User: A loop histidine, the second of an adjacent pair, stands out at this site on a bacterial DUF2960 domain-containing protein. How does this antibody Fv meet it?

Target: MARQVTYTFKGETKTIAFSYAKHHDLYEAVAEAEGIDLTKFLAMEQQIAMTSRKGAKAEKDYRKVEFARFGFSNIHFVRDEEPEA

Starting Fv: VH: EVTLKESGPALVKPTQTLTLTCTFSGFSLSTRLEAVGWIRQPPGKALEWLANIRSTDLKYYNPSLKNRLTISKDTSKNQVVLTMTNMDPVDTATYYCARFRSSLFDVWGQGTMVTVSS VL: DIQMTQSPSSLSASVGDRVTITCLASEDIDDHLAWYQQKPGKAPKLLIYAADKLESGVPSRFSGSGSGTDYTLTISSLQPEDFATYYCQQGDLRPWTFGGGTKVEIK

This is the structural model for those sequences.
Amino acid sequence: MARQVTYTFKGETKTIAFSYAKHHDLYEAVAEAEGIDLTKFLAMEQQIAMTSRKGAKAEKDYRKVEFARFGFSNIHFVRDEEPEA
Amino acid sequence: EVTLKESGPALVKPTQTLTLTCTFSGFSLSTRLEAVGWIRQPPGKALEWLANIRSTDLKYYNPSLKNRLTISKDTSKNQVVLTMTNMDPVDTATYYCARFRSSLFDVWGQGTMVTVSS
Amino acid sequence: DIQMTQSPSSLSASVGDRVTITCLASEDIDDHLAWYQQKPGKAPKLLIYAADKLESGVPSRFSGSGSGTDYTLTISSLQPEDFATYYCQQGDLRPWTFGGGTKVEIK
């Protein structure tokens, strides 16, 4: 069975196929699925990581806030699915 | 099939600069979905993350080693290069490159042992 | 930095035994936990990601569980090829950090 990720986008709950072989992370996968260009977002992430005293925490917080502003919530793996051997 | 292979010197003298090259196949750093990282393991000890680079040229370093590390890529050659300055005997370790997915390393190279000794 | 405390540091077990390895994070890592297997002279191999998701090609006798700060790797029936060192790794906050390892040896 394919691994699945569920998320809510602008109030609509959706499920997509996911694998780390094809996707960097869940955030980039759902943004791709909704056609959202992450160029400016990734540039700002880098700036925050390079200039903030709490770089990694500041970056993580920025990602949460910005994806909520894009319209996402509840991005997660579907629980209890066993990968095929 | 994804593979990665580390290359570089097996022996380095204290204070010298180490340069390691990761050559990989089965994926490319031409899209923003890919990343490669470096991890080291001193003999008989735990793994320590060193640095990551993304296809977008975003770079991330372990803060404990930040002033000593430089990571770069050559997308056309499928290579990532790590430079580590001012080597010391405590830096003796096996050095791995691996494909990074935001929270984990899913495919690893075989590793290259680097000994730092007079 | 998030510290990963792994226990036990070593254990002896027989083929067929159930083996449990634990990993404690110094703060909540929100299921961003991977498990790796490493055999002598070899690179680590990914077993489990996102705390409980089995990597492709990994035998179903391996399973992961836990949440928050407490995570567990279980091998339900130990096989000869499972004698190795196991590492956990948190992926919640850079720097990415690893547990100290658990060496599983023949009893």
């Amino acid at each position: 069975m394919a691994r699945q990720v569920t998320y809510t986008f602008k109030g609509e709950t959706k499920t997509i196929a996911f694998s780390y072989a094809k996707h960097h992370d869940l955030y980039e996968a759902v943004a791709e699925a909704e056609g959202i260009d992450l160029t400016k977002f990734l540039a700002m992430e880098q700036q925050i990581a390079m200039t903030s005293r709490k770089g990694a925490k500041a970056e993580k917080d920025y990602r949460k806030v910005e994806f909520a502003r894009f319209g996402f919530s509840n991005i997660h793996f579907v629980r209890d699915e066993e990968p095929e051997a | 099939e994804v593979t990665l292979k580390e290359s570089g010197p097996a022996l380095v003298k204290p204070t010298q600069t180490l340069t390691l090259t990761c050559t990989f196949s089965g994926f490319s750093l031409s899209t923003r979905l890919e990343a490669v990282g470096w991890i080291r393991q001193p003999p008989g000890k735990a793994l320590e993350w060193l640095a990551n680079i993304r296809s977008t040229d975003l770079k991330y370093y372990n803060p404990s080693l930040k002033n000593r590390l430089t990571i770069s890529k050559d997308t056309s050659k499928n290579q990532v290069v790590l430079t580590m300055t001012n080597m010391d005997p405590v830096d003796t370790a096996t050095y791995y490159c691996a494909r990074f997915r935001s929270s984990l390393f899913d495919v690893w190279g075989q590793g290259t042992m680097v000994t730092v000794s007079s | 930095d998030i510290q990963m405390t792994q226990s036990p540091s070593s254990l002896s077990a027989s083929v067929g035994d159930r083996v449990t390895i634990t990993c404690l994070a110094s703060e909540d890592i929100d299921d961003h936990l991977a498990w790796y297997q490493q055999k002598p002279g070899k690179a680590p191999k990914l077993l489990i990601y996102a705390a409980d998701k089995l990597e492709s090609g990994v035998p179903s006798r391996f399973s992961g569980s836990g949440s928050g700060t407490d995570y567990t790797l279980t091998i339900s029936s130990l096989q000869p090829e499972d004698f190795a060192t196991y590492y956990c790794q948190q992926g919640d906050l850079r720097p990415w950090t690893f547990g100290g390892g658990t060496k599983v040896e023949i009893k």

Advisor: That is target His24, flanked by heavy-chain Arg54, Phe100 and Ser102. Nearby, heavy-chain Arg101 and light-chain Tyr49 lie against target Tyr20, and both chains form salt bridges with the target. Numbering runs sequentially along each chain, without an antibody scheme. Every structure, gain, loss and neutral effect here is a computational estimate, not a measurement.

User: What comes of heavy-chain Leu58 to Gln with light-chain Ala50 to Asp?

Advisor: The pair is predicted to be tolerated, without gain, so the start remains the working design. Gln58 keeps leucine's contact with target Gln46. Asp50 trades alanine's contact with target Phe77 for a salt bridge to Arg3 and a hydrogen bond to Tyr20. However, the pose shifts, other hydrogen bonds break and light-chain Lys53 nears the like-charged target Arg3, which may cancel the benefit.

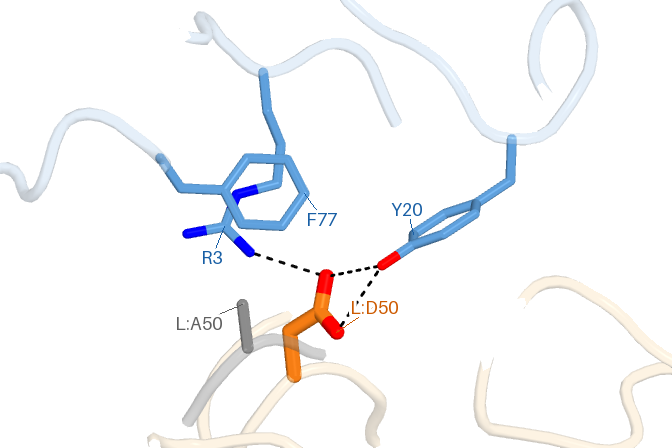
Light-chain Ala50 to Asp, old side chain gray and new orange, with target Arg3, Tyr20 and Phe77 in blue. The close-ups each come from a single predicted structure, whose polar contacts are dashed; the description keeps to bonds found in a majority of the models.

User: And heavy-chain Arg101 to Trp with light-chain Ser56 to Glu?

Advisor: The predicted effect is negative, and neither is kept. Arg101, in CDR-H3, hydrogen-bonds to the backbone of target Tyr20 and Ala21, while Ser56 has no stable contact. The variant cannot be placed reliably, so blaming the loss of those bonds is only an inference.

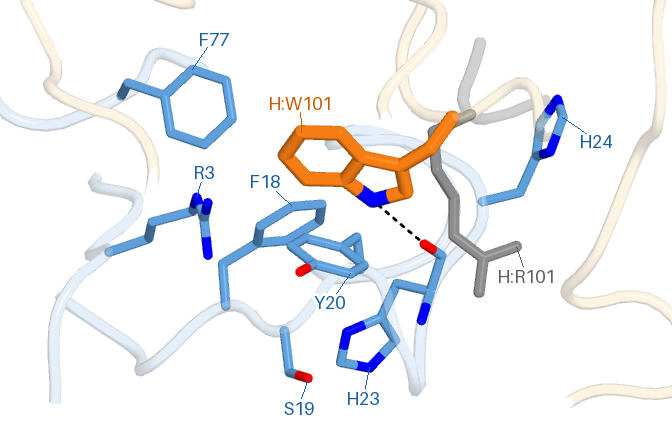
Heavy-chain Arg101 to Trp, with target Tyr20, His23 and His24.

User: How about heavy-chain Arg54 to Asn and light-chain Leu54 to Trp?

Advisor: This variant underperforms in silico and is dropped. Heavy-chain Arg54 rests against target His24 and pairs with Glu28, a salt bridge that neutral asparagine cannot make. Light-chain Leu54 bonds to target Arg3 through its backbone. With the new pose uncertain, either mutation could be responsible.

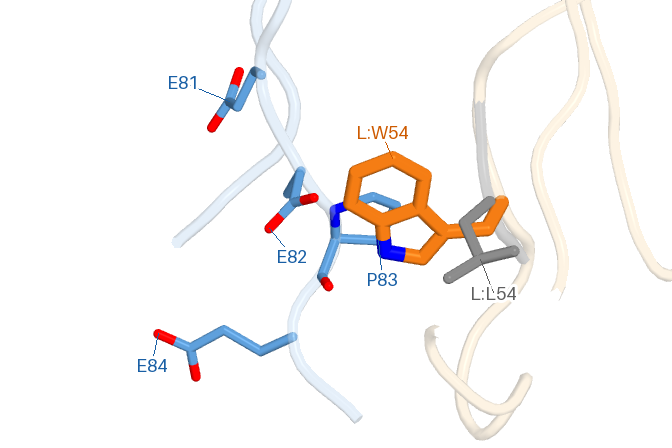
Light-chain Leu54 to Trp, overlaid on the earlier design's pose, with target Glu81, Glu82, Pro83 and Glu84.

User: What if heavy-chain Arg54 goes to Leu and Arg101 to Gln?

Advisor: That design is less likely to bind, by the model, and is set aside. No dependable pose emerges. The lost arginines plausibly matter because their positive, hydrogen-donating tips suit target Glu28 and the backbone around Tyr20.

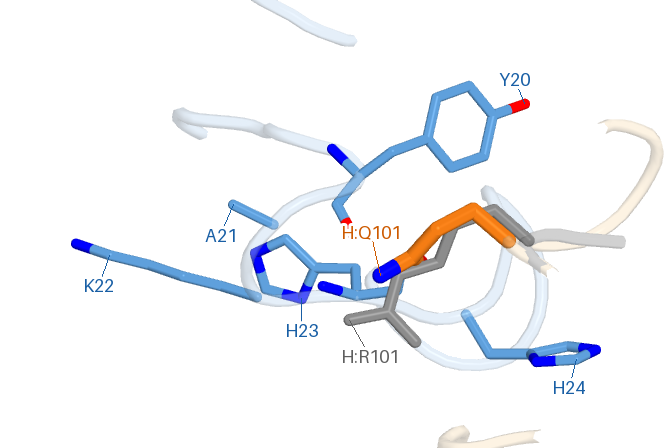
Heavy-chain Arg101 to Gln, overlaid on the earlier design's pose, with target Tyr20 through His24.

User: What about heavy-chain Leu58 to His and Ser103 to Phe?

Advisor: The predicted effect is neutral, leaving the working design unchanged. His58 touches target Leu42 as well as Gln46, and Phe103 reaches target Asp25 where serine has no steady partner. Light-chain Leu54 loses its hydrogen bond to target Arg3, perhaps offsetting the extra packing.

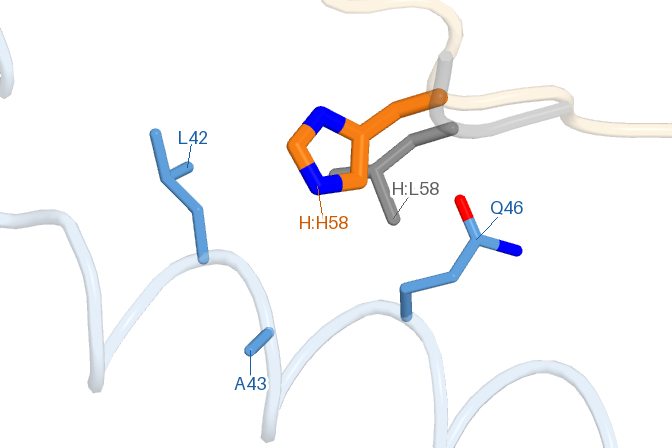
Heavy-chain Leu58 to His, with target Leu42, Ala43 and Gln46.

User: How does heavy-chain Thr56 to Asp fare with light-chain Asp92 to Glu?

Advisor: It is inferior by the score and is not kept. Thr56 has no lasting contact, and Asp92 pairs with target Lys60, as glutamate also could. The variant's placement is unresolved, so contacts do not explain the decline.

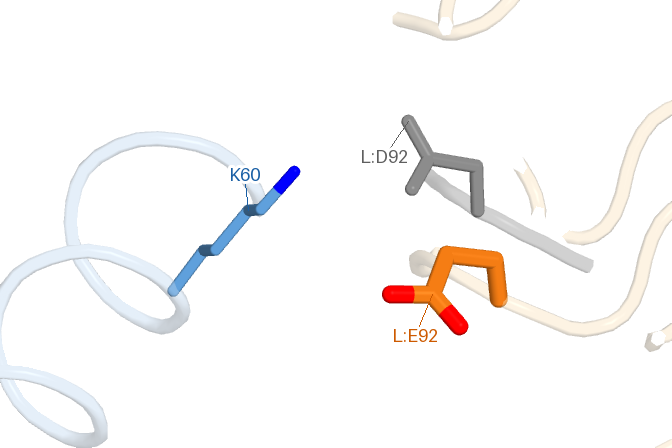
Light-chain Asp92 to Glu, with target Lys60.

User: And light-chain Asp92 to Glu with Leu93 to Asp?

Advisor: These are predicted to be tolerated, about level with the working design, which stays. Glu92 keeps the bridge to target Lys60, while Asp93 meets target Lys54 instead of leucine's partners, Ala56 and Lys57. Heavy-chain Arg54 switches from target Glu28 to Glu45. This casts suspicion on heavy-chain Asp56 in the previous round, without isolating it.

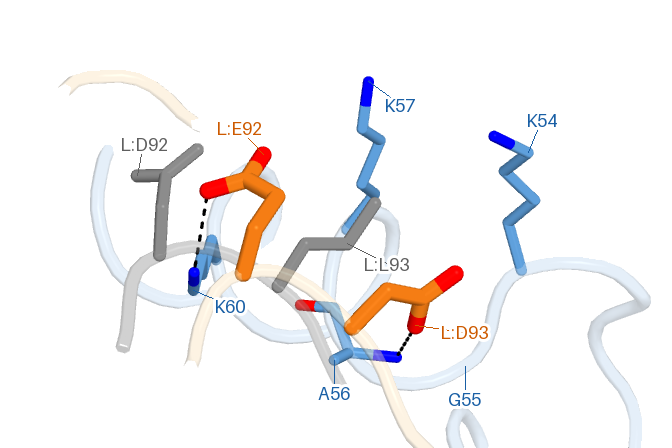
Light-chain Leu93 to Asp and Asp92 to Glu, with target Lys54, Ala56, Lys57 and Lys60.

User: What does heavy-chain Leu33 to Gly do alongside light-chain Asp92 to Glu?

Advisor: The combination is predicted to be advantageous and becomes the working design. Both Leu33 and Gly33 only graze target Lys22 and His24, and Glu92 retains the bridge to target Lys60. The pose shifts, sacrificing some light-chain contacts while heavy-chain Arg32 gains a salt bridge with target Glu32. Removing bulk may let CDR-H1 settle differently, though the mutations share the credit.

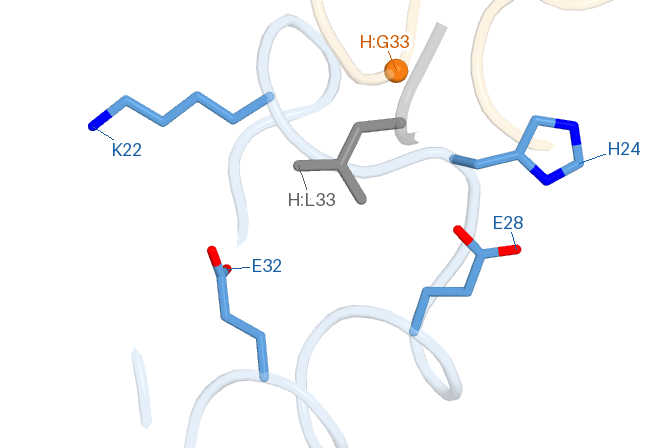
Heavy-chain Leu33 to Gly, with target Lys22, His24, Glu28 and Glu32.

User: From there, what about heavy-chain Phe100 to Lys and light-chain Glu55 to Gln?

Advisor: This outperforms the working design in silico, and both carry forward. Lys100 gives up phenylalanine's contact with target His24, and light-chain position 55 still just brushes target Met1. The benefit may be indirect: heavy-chain Leu104 now meets target Tyr20, light-chain His32 meets target Leu26, and light-chain Asp31 pairs with target Arg3. Light-chain Glu27 and Glu92, however, lose salt bridges.

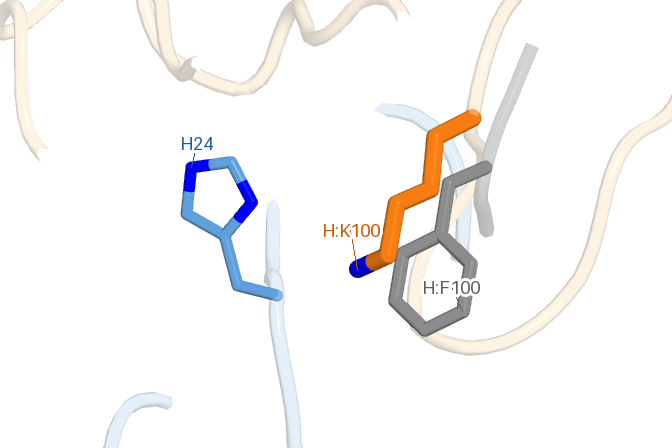
Heavy-chain Phe100 to Lys, with target His24.

User: What follows from light-chain Asp31 to Gly and Arg94 to Gly?

Advisor: They are predicted to be severely damaging and are discarded. Asp31 bridges to target Arg3 and Arg79, and Arg94 to target Glu45 and Glu59. No trustworthy pose remains, probably because glycine removes those complementary charges and may loosen the loops.

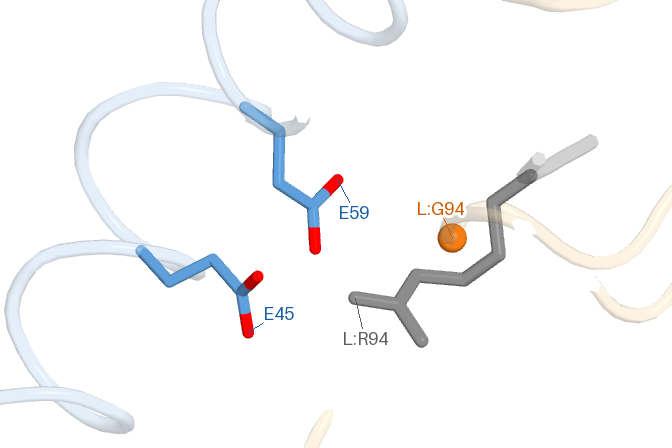
Light-chain Arg94 to Gly, with target Glu45 and Glu59.

User: And heavy-chain Leu104 to Ala with light-chain Arg94 to Tyr?

Advisor: The predicted effect is negative, so the working design stands. Ala104 loses leucine's packing against target Met1 and Tyr20. Tyr94 lies against target Met50 in place of arginine's salt bridges. The shifted pose offers new contacts, but apparently too little to repay those losses.

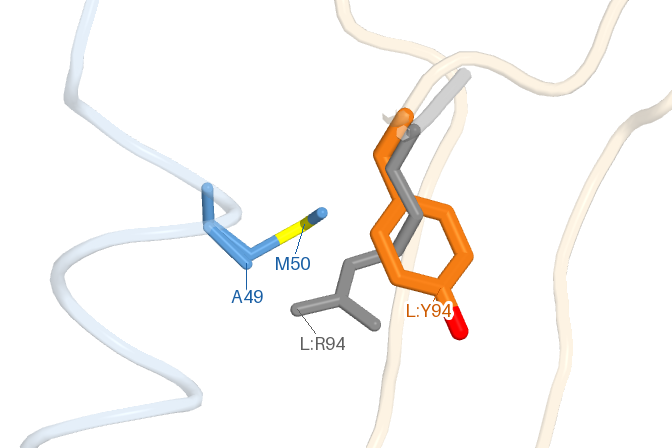
Light-chain Arg94 to Tyr, the old binder overlaid on the new pose, with target Ala49 and Met50.

User: How about heavy-chain Arg101 to Glu and light-chain Tyr49 to Phe?

Advisor: By the model, this variant is far less likely to bind, and it is dropped. Arg101 lies against target Tyr20 and Ala21, and Tyr49 against target Met1 and Tyr20. One mutation reverses a charge and the other removes a hydroxyl, leaving no reliable pose. Tryptophan, glutamine and glutamate at position 101 all accompany declines, suggesting a preference for arginine, though none appears alone.

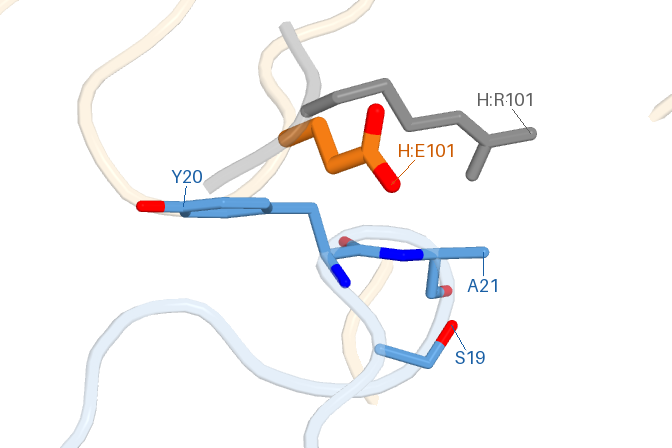
Heavy-chain Arg101 to Glu, with target Ser19, Tyr20 and Ala21.

User: What of light-chain Asp31 to Trp and Arg94 to Val?

Advisor: The pair underperforms badly in silico and is rejected. Its pose is uncertain, but neither hydrophobic side chain can reproduce the old salt bridges. Since glycines fare similarly, missing charge is a likelier cause than size.

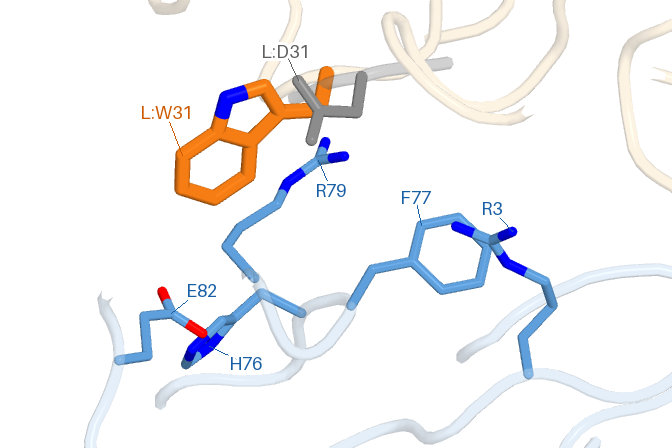
Light-chain Asp31 to Trp, with target Arg3, Phe77 and Arg79.

User: What happens with heavy-chain Ser102 to Gly and light-chain Leu93 to Asp?

Advisor: The result is superior by the score and becomes the working design. Gly102 only skims the target, giving up serine's packing and its hydrogen bond to the target His24 backbone. Where Leu93 rests against target Ala56 and Lys60, Asp93 forms salt bridges with target Lys60 and Arg63. Light-chain Arg94 also stops crowding the like-charged Arg63. Charge matching may explain the gain, but Asp93 belongs to an earlier neutral pair too, so context or Gly102 probably matters.

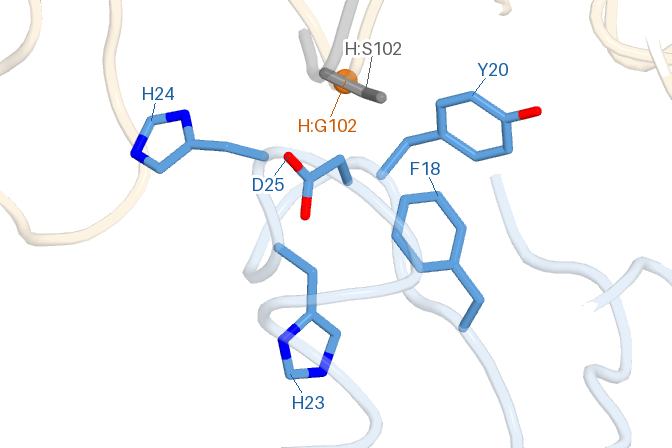
Heavy-chain Ser102 to Gly, with target Phe18, Tyr20 and His24.

User: And light-chain Tyr49 to Ile with Ala50 to Gln?

Advisor: The predicted effect is strongly negative, and neither is retained. Ile49 loses tyrosine's contacts with target Met1 and Tyr20, while Gln50 bonds to target Arg3 through its side chain instead of its backbone. The pose moves, and heavy-chain Lys66 loses its bonds to the target backbone. Either the missing ring or the added bulk beside it could be the cause.

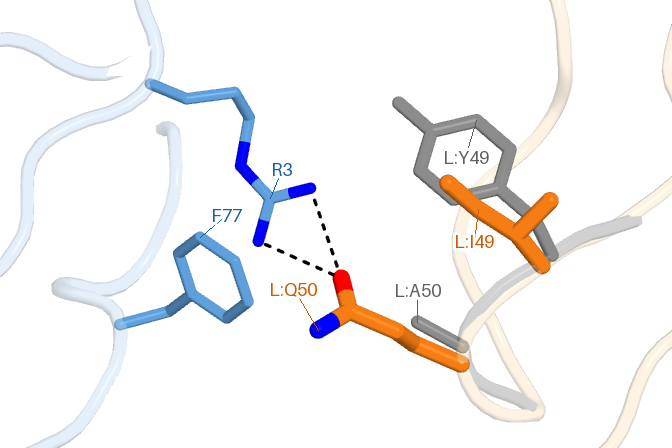
Light-chain Ala50 to Gln and Tyr49 to Ile, the old binder overlaid on the new pose, with target Arg3 and Phe77.

User: What about heavy-chain Glu34 to Ser and light-chain Asp28 to Asn?

Advisor: That design is far inferior by the score and is set aside. Glu34 only brushes target His24, as Asp28 does target Arg79, and neither replacement holds a contact. Direct contacts do not explain so large a drop. The acids may support loop shape, since heavy-chain Leu104 loses target Met1 and light-chain Asp30 loses target His76 and Phe77.

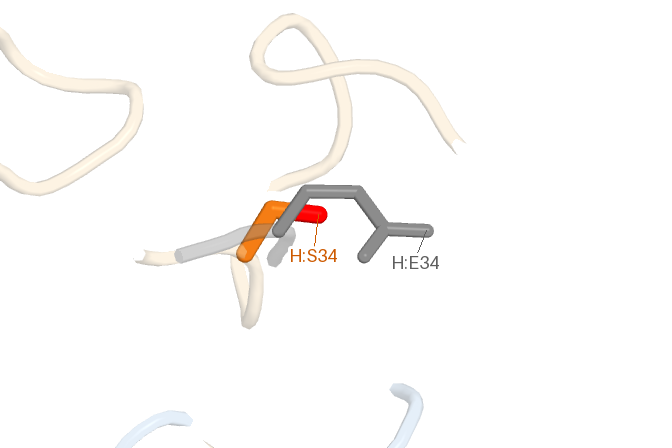
Heavy-chain Glu34 to Ser, with no target residue near enough to draw.

User: How do heavy-chain Leu104 to Phe and light-chain Asp30 to Glu fare?

Advisor: Together they are predicted to be highly damaging, so the working design stays. Phe104 loses leucine's contacts with target Met1 and Tyr20. Glu30 loses aspartate's hold on target His76, the Phe77 backbone and Arg79. Both mutations preserve general chemistry while adding size, which suggests that exact fit matters.

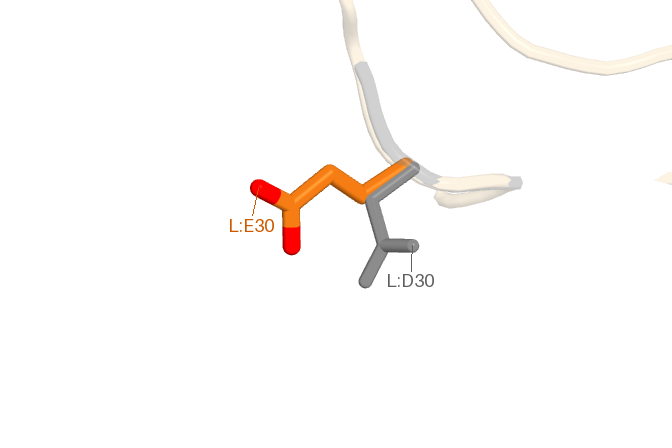
Light-chain Asp30 to Glu, the old binder overlaid on the new pose, with no target residue near enough to draw.

User: And heavy-chain Gly33 to Phe with Gly102 to His?

Advisor: The variant underperforms in silico and is not adopted. Where the glycines hardly reach the target, Phe33 meets target Lys22 and His23, and His102 meets target Phe18, Tyr20, His24 and Asp25. The added contacts do not explain the decline, though a preference for small residues fits the earlier rounds at both positions.

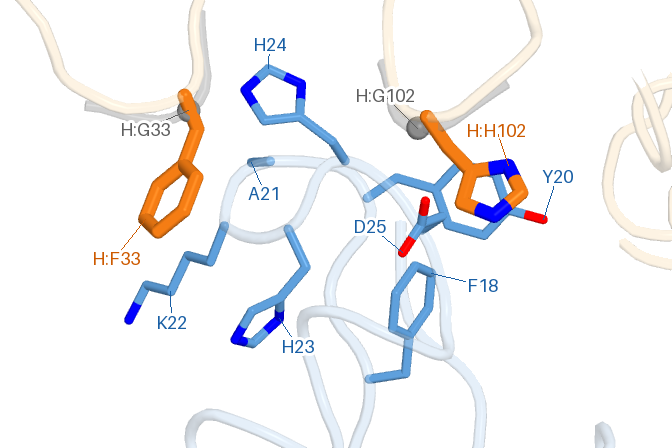
Heavy-chain Gly102 to His and Gly33 to Phe, with target Phe18 and Tyr20 through Asp25.

User: Which design is best overall, and what does this target want?

Advisor: The best carries heavy-chain Leu33 to Gly, Phe100 to Lys and Ser102 to Gly, plus light-chain Glu55 to Gln, Asp92 to Glu and Leu93 to Asp. It far outperforms the start in silico, with a confidently modelled interface.

Final Fv: VH: EVTLKESGPALVKPTQTLTLTCTFSGFSLSTRGEAVGWIRQPPGKALEWLANIRSTDLKYYNPSLKNRLTISKDTSKNQVVLTMTNMDPVDTATYYCARKRGSLFDVWGQGTMVTVSS VL: DIQMTQSPSSLSASVGDRVTITCLASEDIDDHLAWYQQKPGKAPKLLIYAADKLQSGVPSRFSGSGSGTDYTLTISSLQPEDFATYYCQQGEDRPWTFGGGTKVEIK

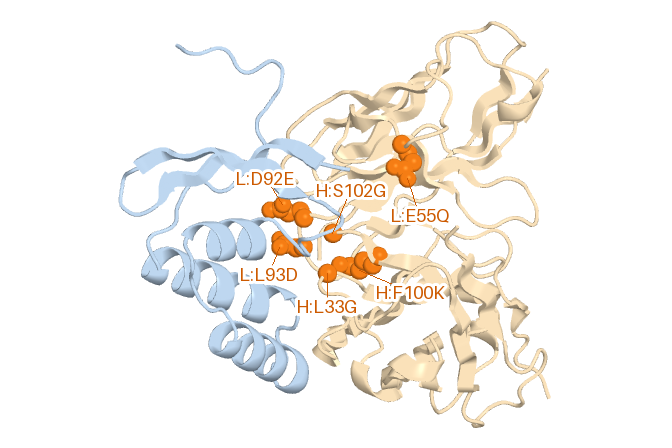
The final complex, target pale blue and binder pale orange, with side chains that differ from the start as orange spheres.

Because the mutations come in pairs, single-position preferences are inferences. The predictions favor matched charges: light-chain Asp30 and Asp31 facing target Arg79 and Arg3, light-chain Asp93 facing target Lys60 and Arg63, light-chain Arg94 facing target Glu45 and Glu59, and heavy-chain Arg32 and Arg54 facing target Glu32 and Glu28. Around target Tyr20, they favor the long side chain of heavy-chain Arg101, the aliphatic heavy-chain Leu104 and the aromatic light-chain Tyr49. Beside target His24, they favor glycine at heavy-chain positions 33 and 102.

They disfavor stripping those charges, resizing heavy-chain Leu104 or light-chain Asp30, neutralizing heavy-chain Glu34 and light-chain Asp28 together, and filling the space beside the target's histidine loop with rings.